The target was a cell wall protein from a fungus of the sordariomyceta group. Its binding site was a mostly helical surface on which nonpolar side chains lay among aspartates and amides.

Target sequence: MHYQLPTTLIILLSTTLTTSFPLLAPRQSIQDIADAQNAWRADTSMVSQFLSAAPSLTGTALTSAASTALDAENNELLHKMVLDATFLATDTSVQDANDILVMQHKFQDVVDGLTNLKENGEGMTPADVKGEVGEINTGRCGSVLPAIDAYFRAAAGVLNNGGTLFATRPSNC

Starting binder, a 113-residue nanobody: DVQLVESGGGLVQPGGSLRLSCAASESISSFDKMAWYRQGPGEQRELVAVILFSGRTFYADSVKGRFTISRDNAKNMVYLLMSNLRPEDTAVYYCNRDYLGPWGQGTQVTVSS

Folding the sequences together gives this model.
């Protein structure tokens, strides 16, 4: 090393520290976040597709589709758990979203509405179905999906993937 | 389609232990996650434990400190070690990547005196 050992060493150390860029956060953890964002969006799309179509469904077509949507809705909690592990302690937007989803019971309201369609849909008139879908959409479009968007935005900040991924809305919000 | 076969269930007294196994028909090493679910009589399937691609694990509050999920990618196996079992742990246990299926037949765990 040159008498510039301090400078060249500092540059090498800085480059090493920069290139030793925090492998403290394993790539698997970043992949976990990306996987959760993508999977959560896929589940919201399944529920939204059901809610868009449900007013045109009756009988077992309705209850079977509601059962599939309910499964997707419950699966969203798995993805939320993954993102909570990264963001809930430190991200105020995620904390606010979690309050809406959990403490204000808005997520559970959607689960309950989908359960009602699954269990009771065969006995519902088309007007009953439209009414129930409207009640689900009021809470889901107004509160739940914007809260999920806040989670997606937090994930996008870590992934640097443009911040434009949103929870898919039904056509009948 | 990945086939998943659960085994290791049985009848056990309260406070006992069991180890459940989940054999996959193809490599699980690239899967984003593997999970254990359970379903009691007349109940919805509920999440019990998750292991992610990174090896990070999560547990339902009702089983934290008692259950341990692990996986062996070389053997295409996922495990659930259950200890200090309680009657409320009685259920059919299923492994899967997520809640959406398809589901195997599961393995029955019964905790009873």
């Amino acid at each position: 090393m040159h008498y510039q050992l301090p400078t060249t060493l500092i540059i090498l150390l800085s480059t090493t520290l920069t290139t030793s860029f925090p492998l403290l956060a394993p790539r698997q953890s970043i992949q976990d976040i990306a996987d959760a964002q993508n999977a959560w969006r896929a589940d919201t799309s399944m529920v939204s597709q059901f809610l868009s179509a449900a007013p045109s469904l009756t009988g077992t077509a309705l209850t079977s589709a509601a059962s599939t949507a309910l499964d997707a809705e419950n699966n969203e909690l798995l993805h939320k758990m993954v993102l909570d592990a990264t963001f809930l302690a430190t991200d105020t937007s995620v904390q606010d979203a979690n309050d809406i989803l959990v403490m204000q019971h808005k997520f559970q309201d959607v689960v309950d509405g989908l359960t009602n369609l699954k269990e009771n849909g065969e006995g519902m008139t088309p007007a009953d179905v439209k009414g129930e879908v409207g009640e689900i959409n009021t809470g889901r479009c107004g509160s739940v999906l914007p809260a999920i968007d806040a989670y997606f935005r937090a994930a996008a900040g870590v992934l640097n993937n443009g911040g434009t991924l949103f929870a898919t809305r039904p056509s009948n919000c | 389609d990945v086939q998943l076969v659960e085994s290791g269930g049985g009848l056990v007294q309260p406070g006992g232990s069991l180890r459940l196994s989940c054999a996959a028909s193809e490599s699980i090493s690239s899967f984003d996650k593997m999970a254990w679910y359970r379903q009691g009589p007349g109940e919805q399937r509920e999440l019990v434990a998750v292991i992610l691609f990174s090896g990070r694990t999560f547990y339902a509050d009702s089983v934290k400190g008692r259950f341990t999920i692990s996986r062996d990618n070389a053997k295409n196996m996922v495990y659930l070690l259950m200890s200090n079992l309680r009657p409320e742990d009685t259920a059919v246990y299923y492994c899967n990547r997520d809640y959406l299926g398809p589901w195997g037949q599961g393995t029955q765990v019964t905790v009873s005196s």

Residues are numbered sequentially along each chain, not by an antibody scheme. In the starting model, binder Val50, Leu52 and Phe58 of the CDR2 region covered target Leu78, Met81 and Val82. CDR1 reached target Asp35 and Leu78, while CDR3 lay against target Asp71, Ala72 and Asn75. All structures and binding changes were computed, and none was checked by experiment. Each mutant was built on and compared with the reference, the best design up to that point.

The first mutant, Phe58Gly with Leu100Ile, was far inferior by the score. Binder Phe58 had covered target Met81, Val82 and Ala85, and binder Leu100 had rested on target Asp71, Ala72 and Asn75. Glycine may have left the nonpolar patch bare, but no reliable binding geometry emerged to show this.

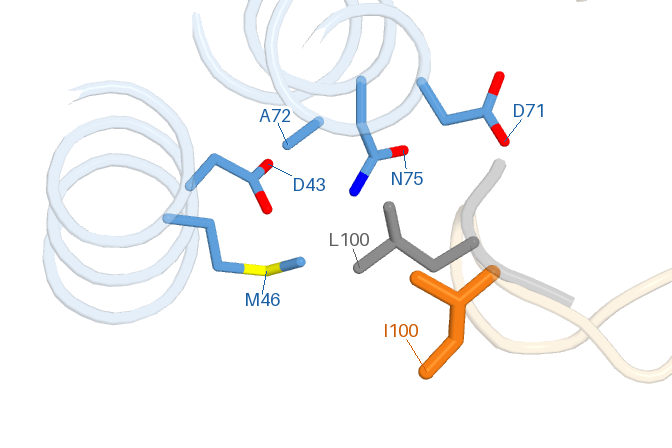
Leu100Ile is overlaid on the reference pose, with the old side chain gray, the new one orange and target residues, including Asp71, Ala72 and Asn75, blue. Here and below, any dashes link polar atoms that lie close in one sampled model; the text counts only contacts that most of the models share.

With Leu52Arg and Phe58Ile, the modelled interface deteriorated sharply. Both original side chains had touched target Val82, and Leu52 had also met target Asp32. Arginine might pair with that aspartate, but its charge would be costly to bury beside valine. The mutant could not be placed with confidence.

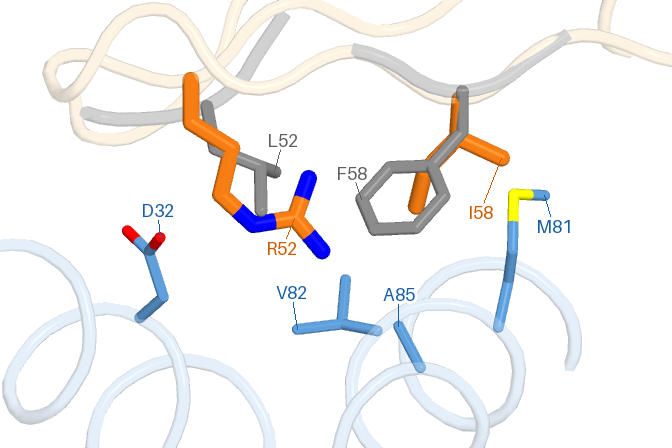
Leu52Arg and Phe58Ile are overlaid on the reference pose near target Asp32, Met81 and Val82.

The combination Phe53Arg, Arg56Thr, Tyr99Phe and Leu100Ser was computed to be strongly unfavorable. It changed the binder's contact with target Gln31, a marginal CDR2 residue, and both CDR3 side chains resting on target Asn75. The resulting complex was too uncertain to single out a cause.

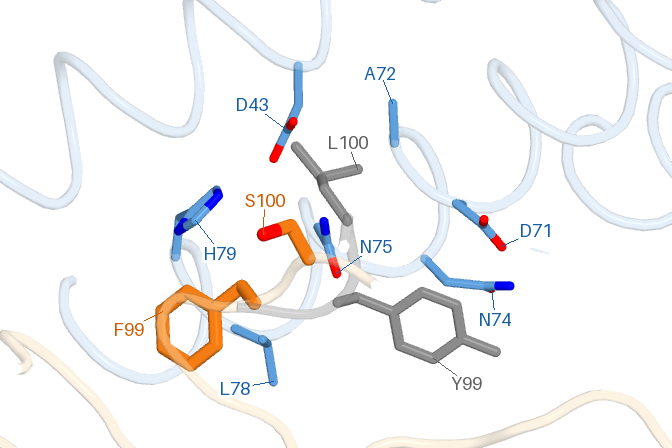
Tyr99Phe and Leu100Ser appear with target Asp71, Ala72 and Asn75.

Leu52Phe with Leu100Pro also scored as far inferior and gave no dependable model. The larger ring may have crowded target Asp32 and Val82, or proline may have restricted the CDR3 backbone.

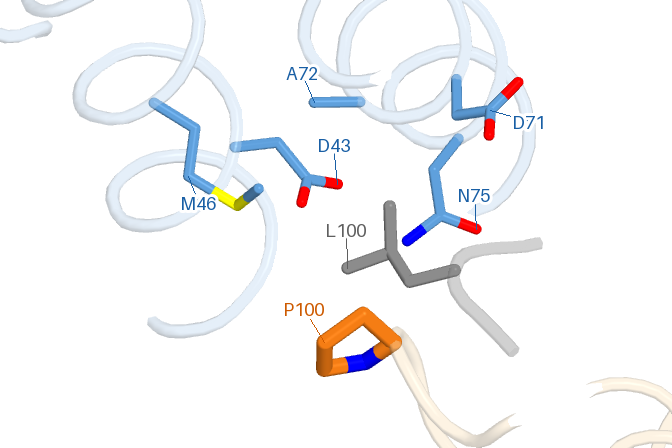
Leu100Pro is superposed on the reference pose beside target Asp71, Ala72 and Asn75.

Val50Thr, Leu52Gln, Phe53Met and Tyr99Asn together made the modelled interface deteriorate greatly. Binder Val50 and Leu52 had covered target Leu78 and Val82. Polar groups buried there would give up water without an obvious new partner, a plausible penalty, although the new contacts were unresolved.

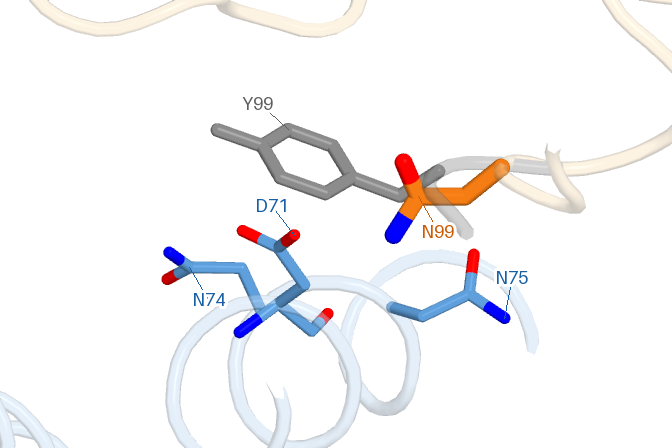
Tyr99Asn is superposed on the reference pose beside target Asp71, Asn74 and Asn75.

The pair Tyr99Asn and Leu100Gln was computed to be highly unfavorable. Two amides replaced the CDR3 side chains that had lain against target Asp71 and Asn75. They could in principle hydrogen-bond to that surface, yet no convincing arrangement was found.

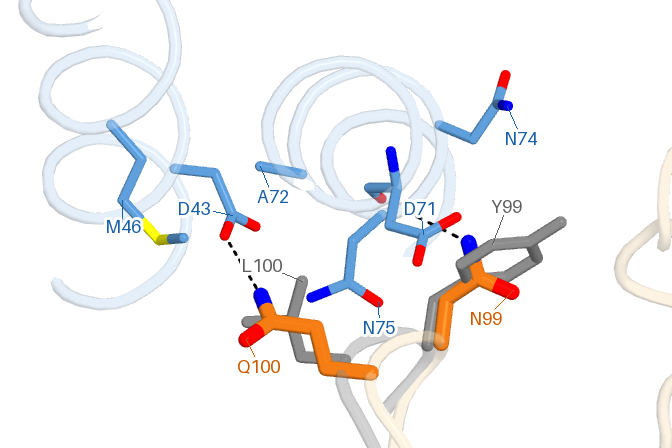
Tyr99Asn and Leu100Gln are shown with target Asp71, Ala72 and Asn75.

Asp32His with Tyr99Phe was much inferior by the score. Histidine removed a negative binder charge close to target Asp35, while phenylalanine kept the ring that had met target Asp71 and Asn75. Those contacts did not explain why the binder lost its defined position.

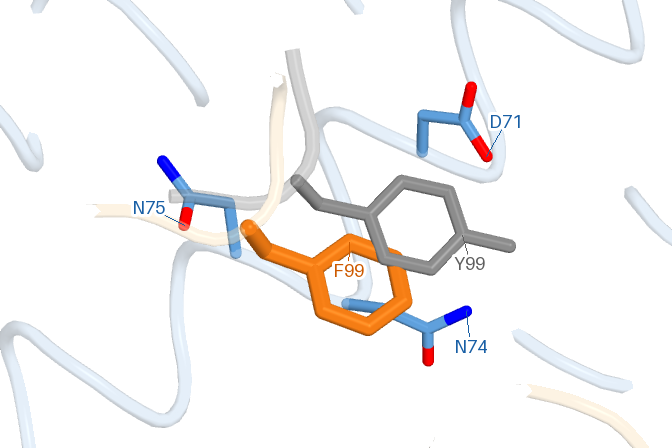
Tyr99Phe is shown with target Asp71, Asn74 and Asn75.

When Asp98Arg and Tyr99Trp were introduced, the modelled interface deteriorated severely. Binder Asp98 had only grazed target Asn75 and Leu78, but the backbone of binder Tyr99 had hydrogen-bonded to target Asn75. Two larger side chains may have disturbed this fit, though the model was too doubtful to tell.

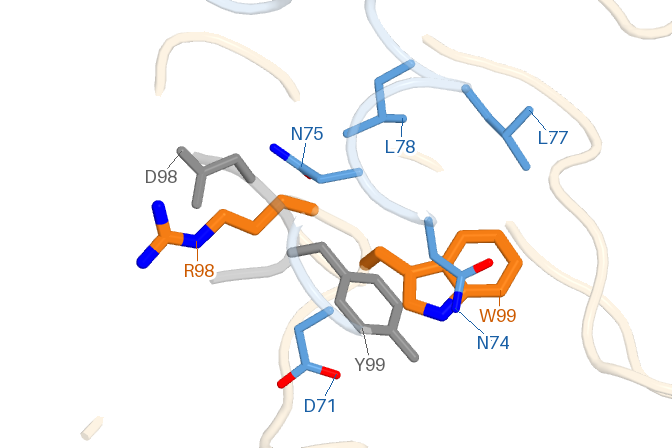
Asp98Arg and Tyr99Trp appear near target Asp71, Asn75 and Leu78.

Asp98Tyr with Leu100Met was computed to be very unfavorable. Methionine preserved nonpolar character beside target Ala72, whereas tyrosine added bulk near target Asn75 and Leu78. Crowding was possible, but the binder's placement remained uncertain.

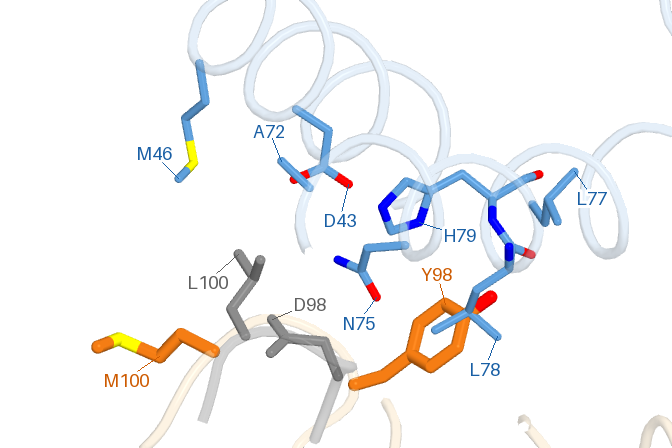
Asp98Tyr and Leu100Met are laid onto the reference pose near target Ala72, Asn75 and Leu78.

The mutant carrying Phe53Thr and Asp98Asn scored as far inferior. Threonine removed the binder ring that had leaned on target Gln31, while asparagine neutralized a peripheral residue. Losing the ring was the larger change in shape, but no trustworthy complex showed its effect.

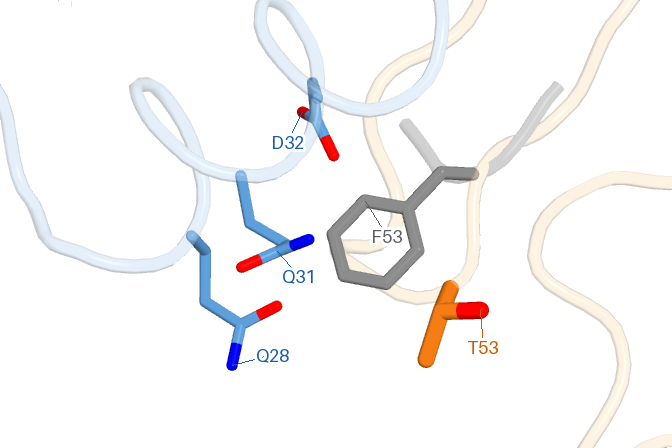
Phe53Thr is shown with target Gln28, Gln31 and Asp32.

Leu52Phe, Arg56Val, Tyr99Lys and Leu100Asn were jointly computed to be strongly unfavorable. Phenylalanine again replaced the binder leucine lying against target Asp32 and Val82, and both CDR3 side chains on target Asp71 and Asn75 became more polar. Either change may have spoiled the fit, but the new contacts could not be established.

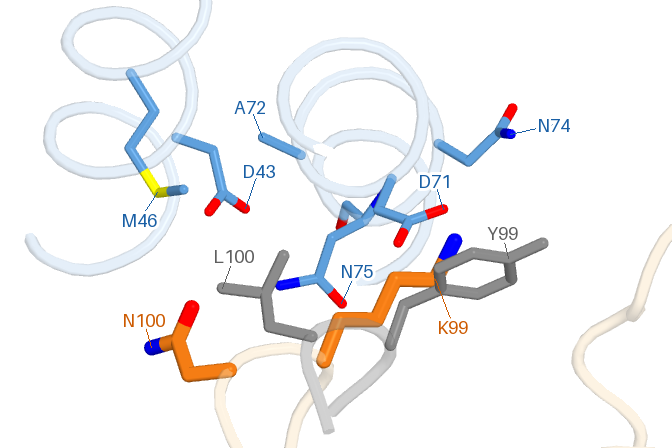
Tyr99Lys and Leu100Asn are overlaid on the reference pose near target Asp71, Ala72 and Asn75.

With Phe58Leu and Asp98Asn, the modelled interface improved. Binder Leu58 retained the contacts with target Met81, Val82 and Ala85, and binder Asn98 still only brushed target Asn75 and Leu78. In addition, Leu47 of the binder framework now pressed against target Leu78 and Met81. A smaller but still nonpolar residue at 58 may have let the framework approach, although neither substitution was tested alone. Both were carried forward, and this mutant replaced the starting design as the reference.

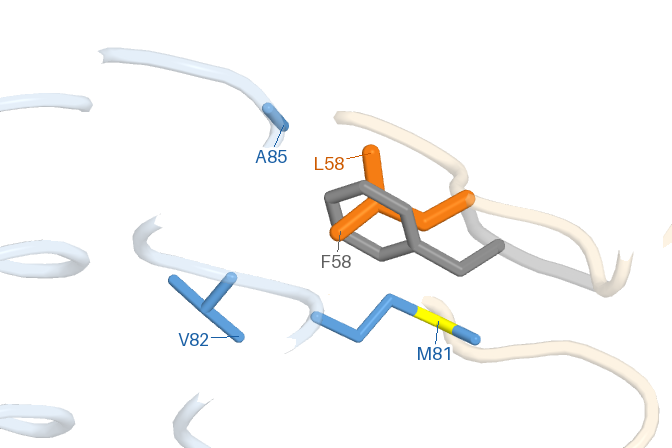
Phe58Leu is shown with target Met81, Val82 and Ala85.

Lys33Tyr with Asn98Ser was far inferior to the new reference by the score. Binder Lys33 had rested on target Leu78, which binder Asn98 had lightly touched. A bulky tyrosine may have fitted poorly there, but the complex was too ill-defined to confirm this.

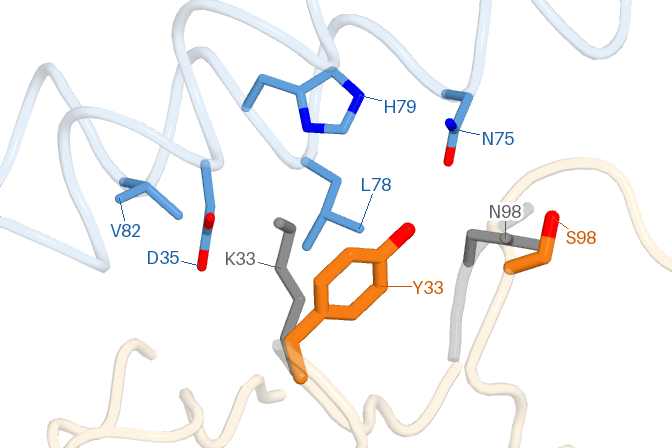
Lys33Tyr and Asn98Ser are superposed on the reference pose near target Asp35, Asn75 and Leu78.

After Ser54Gly and Tyr99Phe, the modelled interface deteriorated greatly. Glycine removed the side chain that had touched target Gln28 and hydrogen-bonded to target Asp32, and phenylalanine removed a hydroxyl from the ring beside target Asp71, Asn74 and Asn75. Without a reliable model, the contacts did not account for so large a loss.

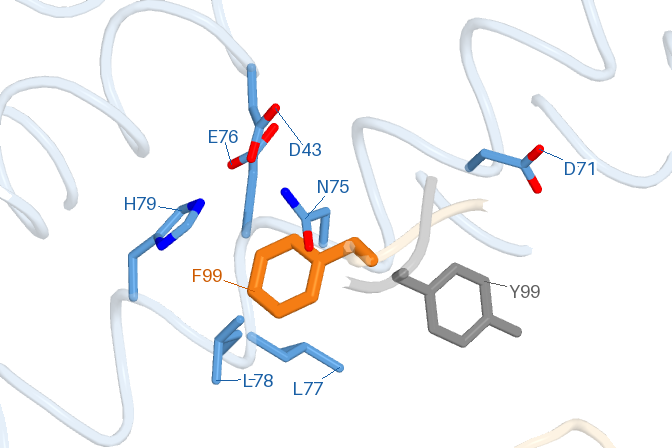
Tyr99Phe is laid onto the reference pose near target Asp71, Asn75 and Leu78.

Asp32Lys with Leu100Lys was computed to be favorable. Binder Asp32 had faced the like charge of target Asp35, and lysine formed a salt bridge there instead. Binder Lys100 kept leucine's contacts with target Asp71, Ala72 and Asn75 and added a salt bridge to target Asp43. Lysine can do both because its charge sits at the end of a hydrocarbon chain. Elsewhere, binder Gln44 gained a hydrogen bond to target Gln108, while binder Ser54 lost its backbone hydrogen bond to target Asp32. Better charge matching probably explained the gain, though each lysine's share was unknown. This mutant became the reference.

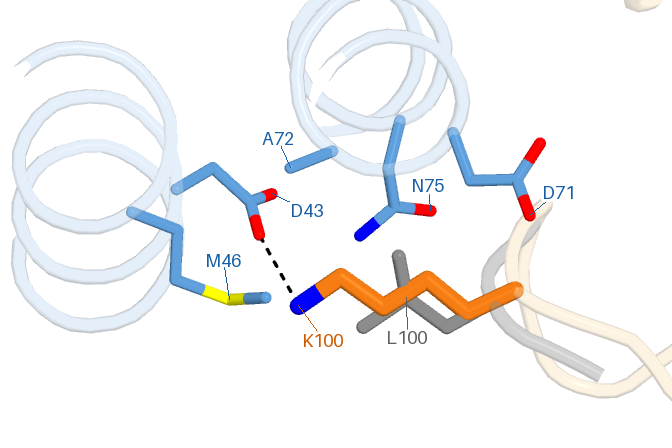
Leu100Lys appears with target Asp43, Asp71, Ala72 and Asn75.

Val50Ala with Leu52Phe scored as much inferior, and its position on the target was uncertain. Alanine may have uncovered target Leu78, while phenylalanine may again have been too bulky beside target Asp32 and Val82.

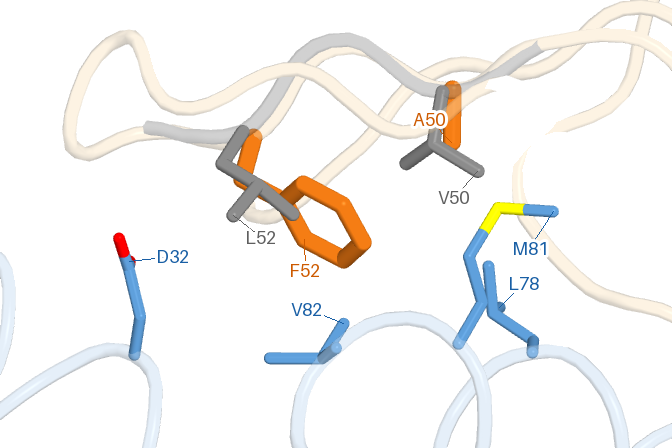
Val50Ala and Leu52Phe are overlaid on the reference pose near target Asp32, Leu78, Met81 and Val82.

Arg56Phe and Lys100Arg made the modelled interface deteriorate sharply. Binder Phe56 touched target Pro26, Arg27, Gln28 and Ala85 but lacked arginine's hydrogen bond to the Ala85 backbone. Binder Arg100 kept the salt bridge to target Asp43, yet lay on target Met46 instead of Asp71, Ala72 and Asn75. Binder Gln44, Ser54 and Leu58 also lost their respective contacts with target Gln108, Gln28 and Ala85. These losses apparently outweighed the new packing, and the reference was retained.

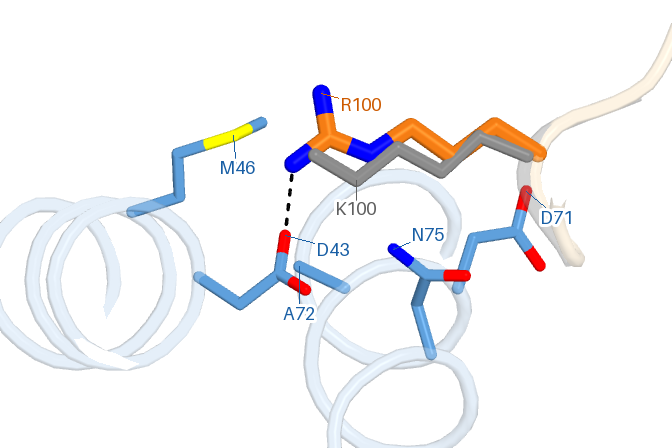
Lys100Arg appears with target Asp43, Met46, Asp71 and Asn75.

The mutant combining Lys33His, Ser54Gly, Arg56Thr and Tyr99Ala was superior by the score. Binder His33 stayed on target Leu78. Binder Ala99 no longer reached target Asp71 but still met target Asn74 and Asn75, keeping the backbone hydrogen bond to the latter. Binder Gly54 made no lasting contact, and binder Thr56 merely skimmed target Arg27, Gln28 and Asp32, so both positions gave up hydrogen bonds. The binder shifted, and its Leu58 left target Ala85. The contacts alone did not explain the gain, although smaller side chains may have allowed better seating. All four substitutions were kept.

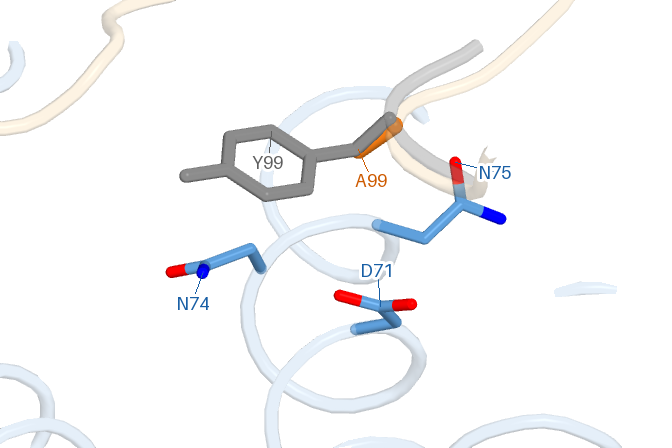
Tyr99Ala is shown with target Asp71, Asn74 and Asn75.

This last mutant was the best design overall, far superior to the start by the score and with a confidently predicted interface. It carried Asp32Lys, Lys33His, Ser54Gly, Arg56Thr, Phe58Leu, Asp98Asn, Tyr99Ala and Leu100Lys.

Final binder: DVQLVESGGGLVQPGGSLRLSCAASESISSFKHMAWYRQGPGEQRELVAVILFGGTTLYADSVKGRFTISRDNAKNMVYLLMSNLRPEDTAVYYCNRNAKGPWGQGTQVTVSS

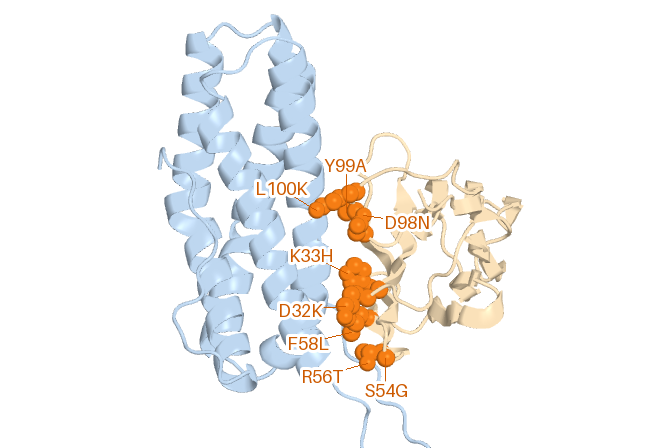
The final complex is shown with the target pale blue, the binder pale orange and the side chains that differ from the start as orange spheres.

The predictions favored a binder that covered target Leu78, Met81 and Val82 with medium-sized aliphatic side chains, here Leu47, Val50, Leu52 and Leu58, assisted by His33. Around this patch they favored lysines at binder positions 32 and 100, paired with target Asp35 and Asp43, and a hydrogen bond from binder Gln44 to target Gln108. At binder position 99, alanine sufficed to preserve the backbone bond to target Asn75, and small residues were accepted at 54 and 56. The predictions disfavored mutants with aromatic or polar replacements for binder Leu52, bulky residues at 98, glycine at 58, arginine at 100, or the loss of binder Val50 or Phe53. Because every mutant carried several substitutions, these preferences described combinations more securely than single residues.